Redesigning a nanobody against HisIE

The starting design is a nanobody that sits across a helix of its target, the histidine biosynthesis bifunctional protein HisIE. Its structures, and every effect on binding described here, come from computation rather than experiment.

Target sequence: MTGEPRPEFSRGLVPAIAQDAETGEVLMLAYQDEEAWDRTLATGRAWFHSRSRGLWQKGATSGNVLDIVEVRLDCDRDTVLLRVRPAGPTCHTGARSCFDVGGTIRRS

Starting nanobody: EVQLVESGGGLVQPGGSLRLSCAASDYIGSLLMTGWYRQAPGKGREFVAAIASNGKTYYADSVKGRFTISRDNSKNTVYLQMNSLRAEDTAVYYCAAIKFWGTIPIYWGQGTQVTVSS

Numbering runs sequentially along each chain and follows no antibody scheme. The binder's L32, M33, Y37, F47, Y58 and I98 cover the target helix from E35 to T43. In CDR2, S53 hydrogen-bonds to target E4, while N54 and K56 engage target E34. In CDR3, F100 lies against E4 and P5 in the target's N-terminal loop, and I104 reaches V71 on a target strand. Each variant is compared with the reference, the best design so far. All swaps are in the binder.

1. Problem: What follows from L to A at position 32 in CDR1, with S to R at position 53 in CDR2? Solution: Predicted binding is much weaker, and the variant has no reliable placement. In the reference, binder L32 touches target E4 and L41, and binder S53 hydrogen-bonds to E4. Alanine shortens the reach and arginine adds bulk, so either could be responsible.

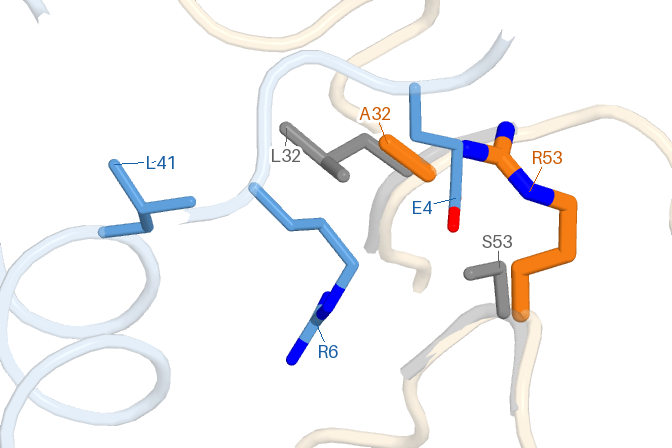
L to A at position 32 and S to R at position 53, overlaid on the earlier pose, with old side chains gray, new ones orange and target E4, R6 and L41 blue. Each close-up shows one of several predicted models, with close polar atoms joined by dashes; the text goes by what most predictions agree on, which may be fewer bonds.

2. Problem: How does CDR2 take A to K at position 52 and N to Y at position 54? Solution: The modelled interface deteriorates sharply, leaving no trustworthy pose. Binder A52 only grazes target D38 in the reference, and binder N54 hydrogen-bonds to target E34. Lysine might seem suited to an acidic neighbor, but these larger side chains may not fit together.

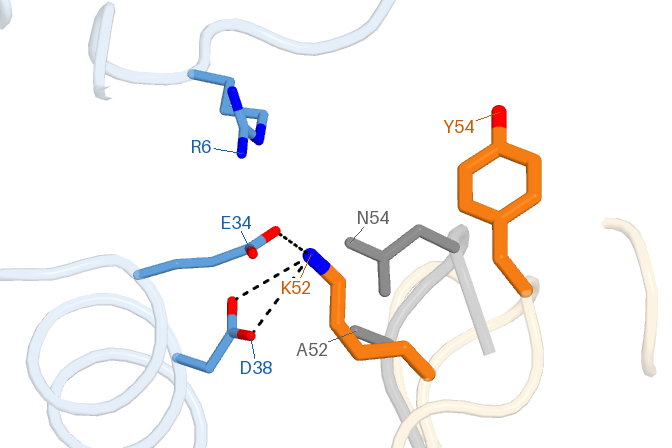
A to K at position 52 and N to Y at position 54, with target R6, E34 and D38.

3. Problem: What does L to A at position 32 do alone? Solution: The swap is predicted to impair binding severely, again without a settled pose. It is therefore enough to produce a loss like that of variant 1. Leucine's reach toward target E4 and L41 probably supplies packing that a methyl group cannot.

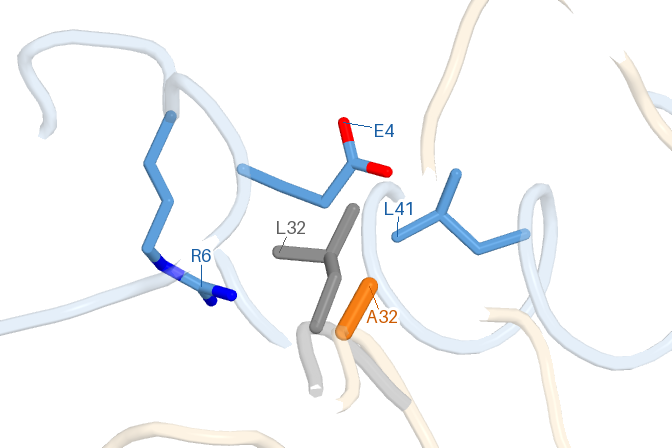
L to A at position 32, with target E4, R6 and L41.

4. Problem: What about Y to I at position 58 and Y to F at position 59, both in CDR2? Solution: The modelled interaction gets far weaker, and the placement is uncertain. The reference's Y58 lies along target E35, D38 and R39 and hydrogen-bonds to D38, which isoleucine's side chain cannot do. Binder Y59 bonds to R39 through its backbone, which phenylalanine shares, so position 58 is the likelier cause.

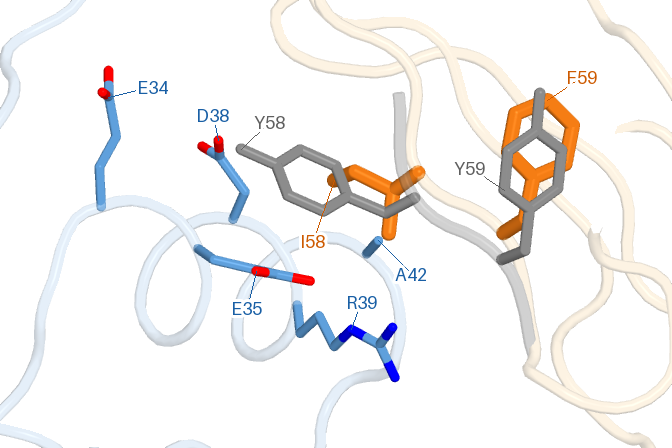
Y to I at position 58 and Y to F at position 59, with target E35, D38 and R39.

5. Problem: What comes of S to E at position 53, with I to T at position 98 in CDR3? Solution: Together they are predicted to diminish binding greatly, and no dependable pose emerges. Glutamate may be repelled by target E4, the serine's partner. Threonine also offers less nonpolar surface to target L41, which isoleucine touches.

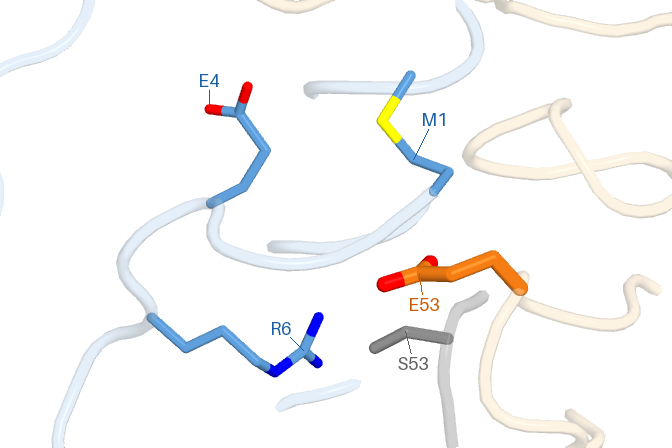
S to E at position 53, with target M1, E4 and R6.

6. Problem: What happens with A to L at position 52 and I to L at position 104 in CDR3? Solution: The modelled interaction gets stronger, and this variant becomes the reference. Binder L52 rests against target D38 and A42, where alanine hardly made contact. Binder L104 keeps target V71, adds P5, and forms a hydrogen bond between its backbone and that of V71. The pose shifts: binder L32 reaches target P5, and binder Y37 bonds to the backbone of target T43 and G44. Meanwhile binder M33 leaves target D38 and A42, and binder N54 releases target E34. Better nonpolar fit is a plausible reason, though neither swap can be credited alone.

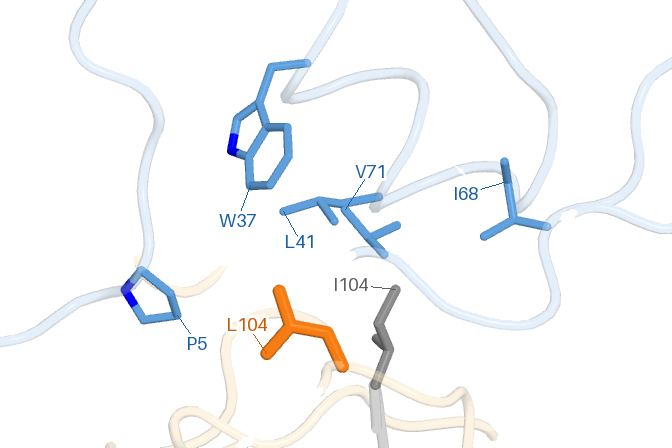
I to L at position 104, with target P5, W37, L41 and V71.

7. Problem: Does W to S at position 101 in CDR3 matter? Solution: It is predicted to improve binding, and the reference now includes it. Neither side chain holds a steady contact with the target. Nearby, binder L104 gains target W37, while binder F100 loses target E4. The loop may settle differently without the bulky ring, but the contacts offer no direct explanation.

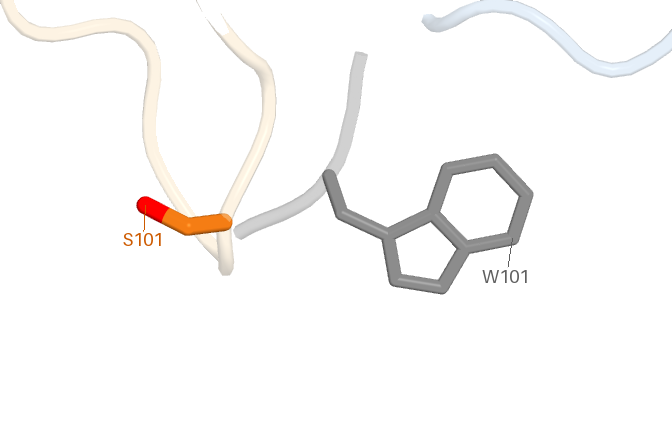
W to S at position 101, with no target residue near enough to draw.

8. Problem: What is the effect of I to F at position 98 and F to Y at position 100, both in CDR3? Solution: The modelled interface improves, and both swaps enter the reference. Binder F98 keeps target L41 and adds I68, apparently spanning nonpolar groups on the helix and strand. Binder Y100 touches target P5, as phenylalanine does. Binder L32 picks up target L41, and binder I106 moves from target I68 to V69. The contacts point toward position 98, but the swaps are not separated.

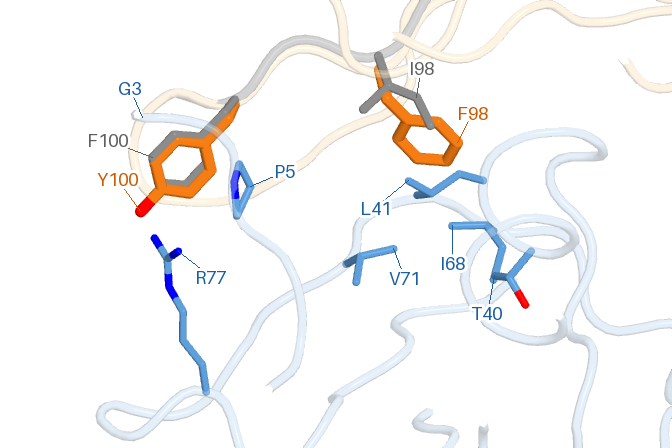
I to F at position 98 and F to Y at position 100, with target P5, L41 and I68.

9. Problem: What does G to S at position 29 in CDR1 bring? Solution: Predicted binding is essentially unchanged, so the reference keeps glycine. Neither residue has a lasting target contact, and the loop seems to tolerate a small side chain here.

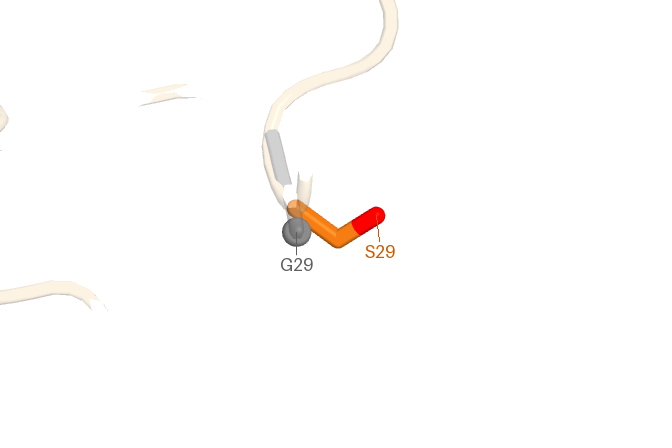
G to S at position 29, with no target residue close enough to show.

10. Problem: How do Y to L at position 58 and L to G at position 104 fare? Solution: Predicted binding is far weaker, with no reliable pose. The reference's Y58 now hydrogen-bonds to target E35 and lies along R39 and A42, while its L104 meets target W37 and V71. Leucine lacks the hydroxyl, and glycine removes a side chain and may loosen the backbone pairing with V71.

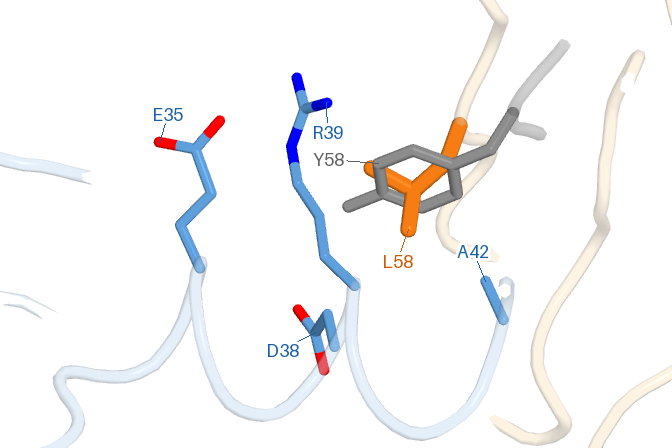
Y to L at position 58, with target E35, D38, R39 and A42.

11. Problem: What results from F to D at position 98? Solution: The modelled interface deteriorates greatly. Aspartate keeps no steady contact where the ring meets target L41 and I68, and a short, charged group probably suits that nonpolar patch poorly. Other contacts also go, including binder M33 with target L41. New ones, from binder Y58 to target D38 and binder Y100 to target E4, do not compensate.

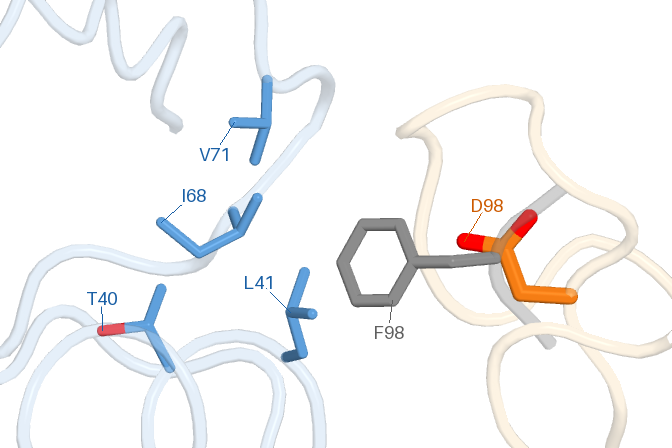
F to D at position 98, with target T40, L41, I68 and V71.

12. Problem: What about T to S at position 103 and P to T at position 105, both in CDR3? Solution: The pair is predicted to diminish binding. Serine keeps threonine's hydrogen bond to target E70 but loses its contact with target R72. Binder position 105 only brushes target V69 and E70 either way. The missing methyl group may matter, as may the loss of proline's rigidity.

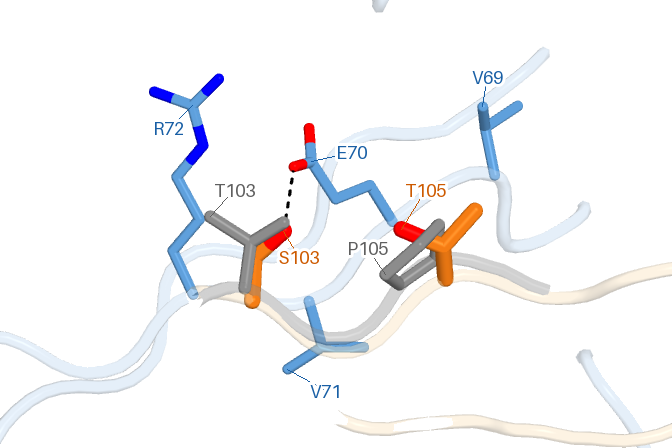
T to S at position 103 and P to T at position 105, with target V69, E70 and R72.

13. Problem: How does L to M at position 52 compare? Solution: The modelled interaction gets much weaker. The reference's leucine touches target D38, L41 and A42, whereas methionine retains only D38. The pose shifts, and although binder K56 gains a salt bridge to target E34, binder L32 loses target P5 and L41. Leucine's branched shape seems to fit the helix better than a flexible, unbranched chain does.

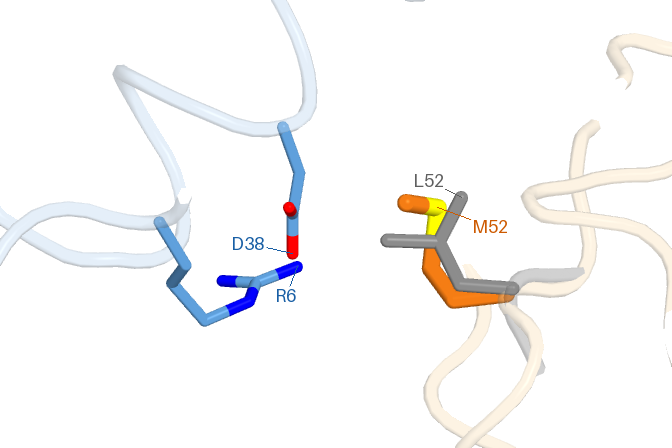
L to M at position 52, with the old binder overlaid on the new pose, beside target R6 and D38.

14. Problem: What does F to A at position 98 do? Solution: It is predicted to impair binding heavily. Alanine holds neither target L41 nor I68. Binder L32 also loses L41, and binder I106 loses target V69. Since alanine is uncharged, the large loss with aspartate need not come from charge: both swaps probably leave the patch unfilled.

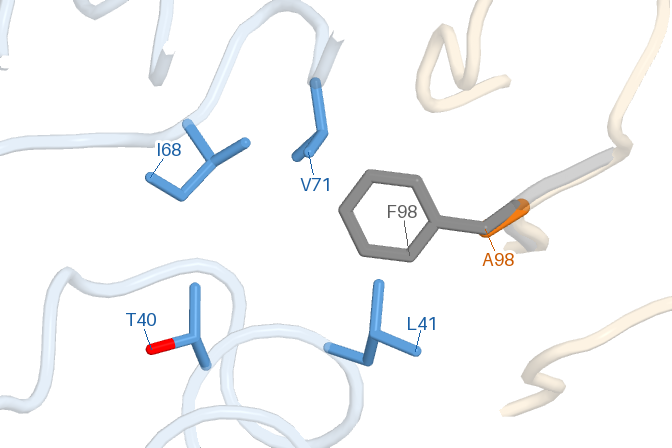
F to A at position 98, with target T40, L41, I68 and V71.

15. Problem: What follows from A to Y at position 50 in CDR2, with Y to W at position 100? Solution: The modelled interface deteriorates badly, and the pose is unresolved. In the reference, binder A50 sits against target A42 and binder Y100 against target P5. Contact between alanines suggests little room for a tyrosine, though tryptophan could also crowd its site.

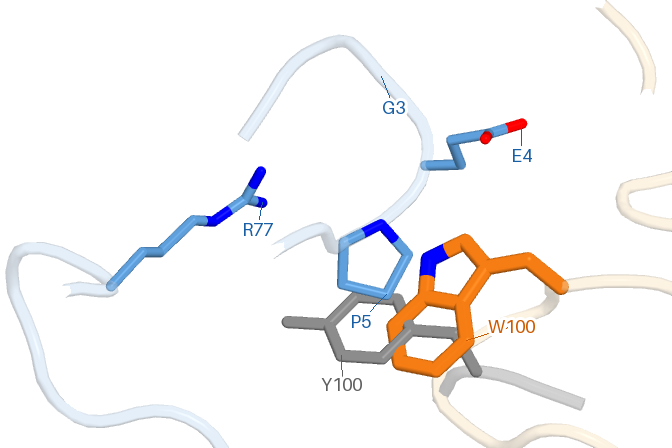
Y to W at position 100, with target G3, E4, P5 and R77.

16. Problem: What happens when Y to L at position 58 comes with L to V at position 104? Solution: Predicted binding is weaker. Binder L58 touches target D38 and R39 but lacks tyrosine's bond to E35. Valine keeps no steady contact, giving up target W37 and V71. The pose shifts, and binder L32 and M33 lose target L41. The loss is milder than in variant 10, suggesting that valine is tolerated better than glycine at position 104.

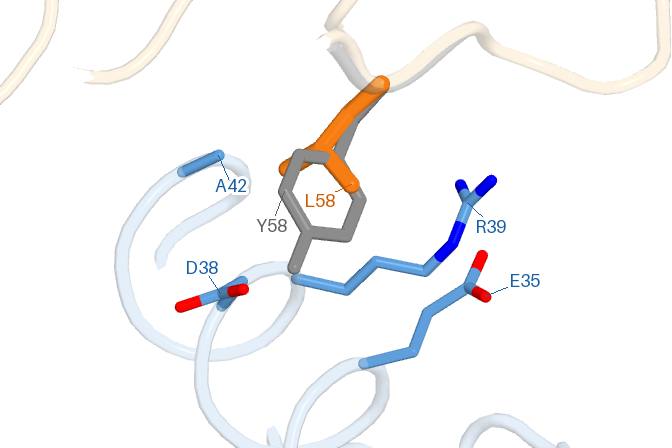
Y to L at position 58, with the old binder overlaid on the new pose, beside target E35, D38, R39 and A42.

17. Problem: What comes of L to K at position 32 and A to I at position 50? Solution: The modelled interaction gets far weaker, without a credible placement. Lysine could pair with target E4, but it brings charge to the leucine's nonpolar partners, target P5 and L41. Isoleucine may separately crowd target A42, which the alanine touches.

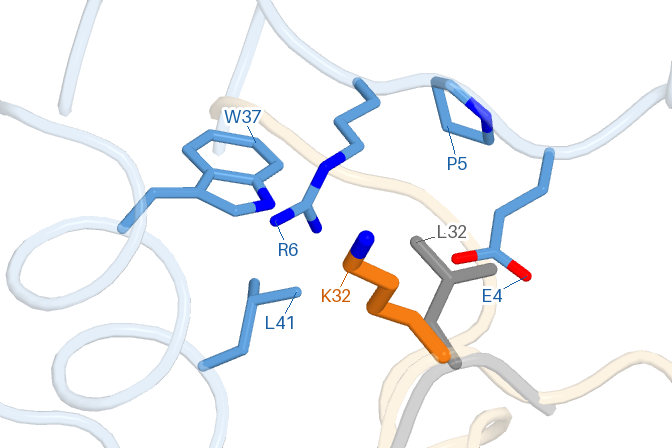
L to K at position 32, overlaid on the earlier pose, with target E4, P5 and L41.

18. Problem: How do A to S at position 50 and P to A at position 105 fare? Solution: These swaps are predicted to impair binding. Serine keeps the contact with target A42 and adds a hydrogen bond to its backbone, while binder Y58 loses its packing against target E35. Binder position 105 still only skims target V69 and E70. The new bond may not repay the cost of burying a hydroxyl, or the loop may need proline, which variant 12 also removes.

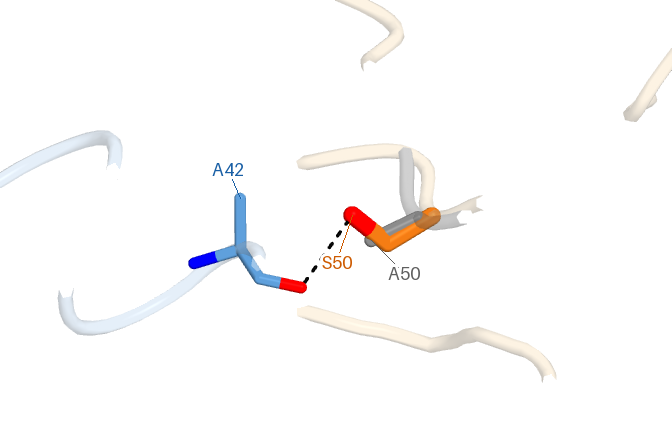
A to S at position 50, with target A42.

The best design is variant 8, which carries L52, F98, Y100, S101 and L104. Its predicted binding is much stronger than that of the start, and its interface is modelled with confidence.

Final nanobody: EVQLVESGGGLVQPGGSLRLSCAASDYIGSLLMTGWYRQAPGKGREFVAAILSNGKTYYADSVKGRFTISRDNSKNTVYLQMNSLRAEDTAVYYCAAFKYSGTLPIYWGQGTQVTVSS

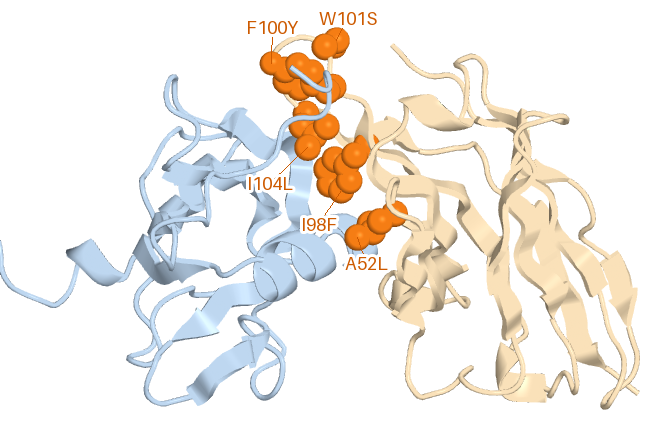
The whole final complex, with the target pale blue, the binder pale orange and side chains that differ from the start as orange spheres.

The predictions favor a binder that covers target L41 and A42 with well-fitted nonpolar side chains. Single swaps give the firmest evidence, supporting leucine at binder positions 32 and 52 and a large hydrophobic residue, here phenylalanine, at 98 to reach target I68. Serine is preferred over tryptophan at binder position 101, though neither steadily touches the target.

Paired swaps give softer support for alanine at binder position 50, tyrosine at 58 facing target E35, and a CDR3 that runs along the target strand. There, binder T103 bonds to target E70, L104 meets target W37 and V71, and P105 may steady the loop. Binder Y100 covers target P5, while binder S53 and K56 supply polar partners for target E4, E35 and D38.

The predictions argue against shrinking the side chain at binder position 32 or 98, placing methionine at 52 and, less certainly, adding bulk at 50 or trimming 104. An extra hydrogen bond or salt bridge does not by itself make up for poorer packing in these models.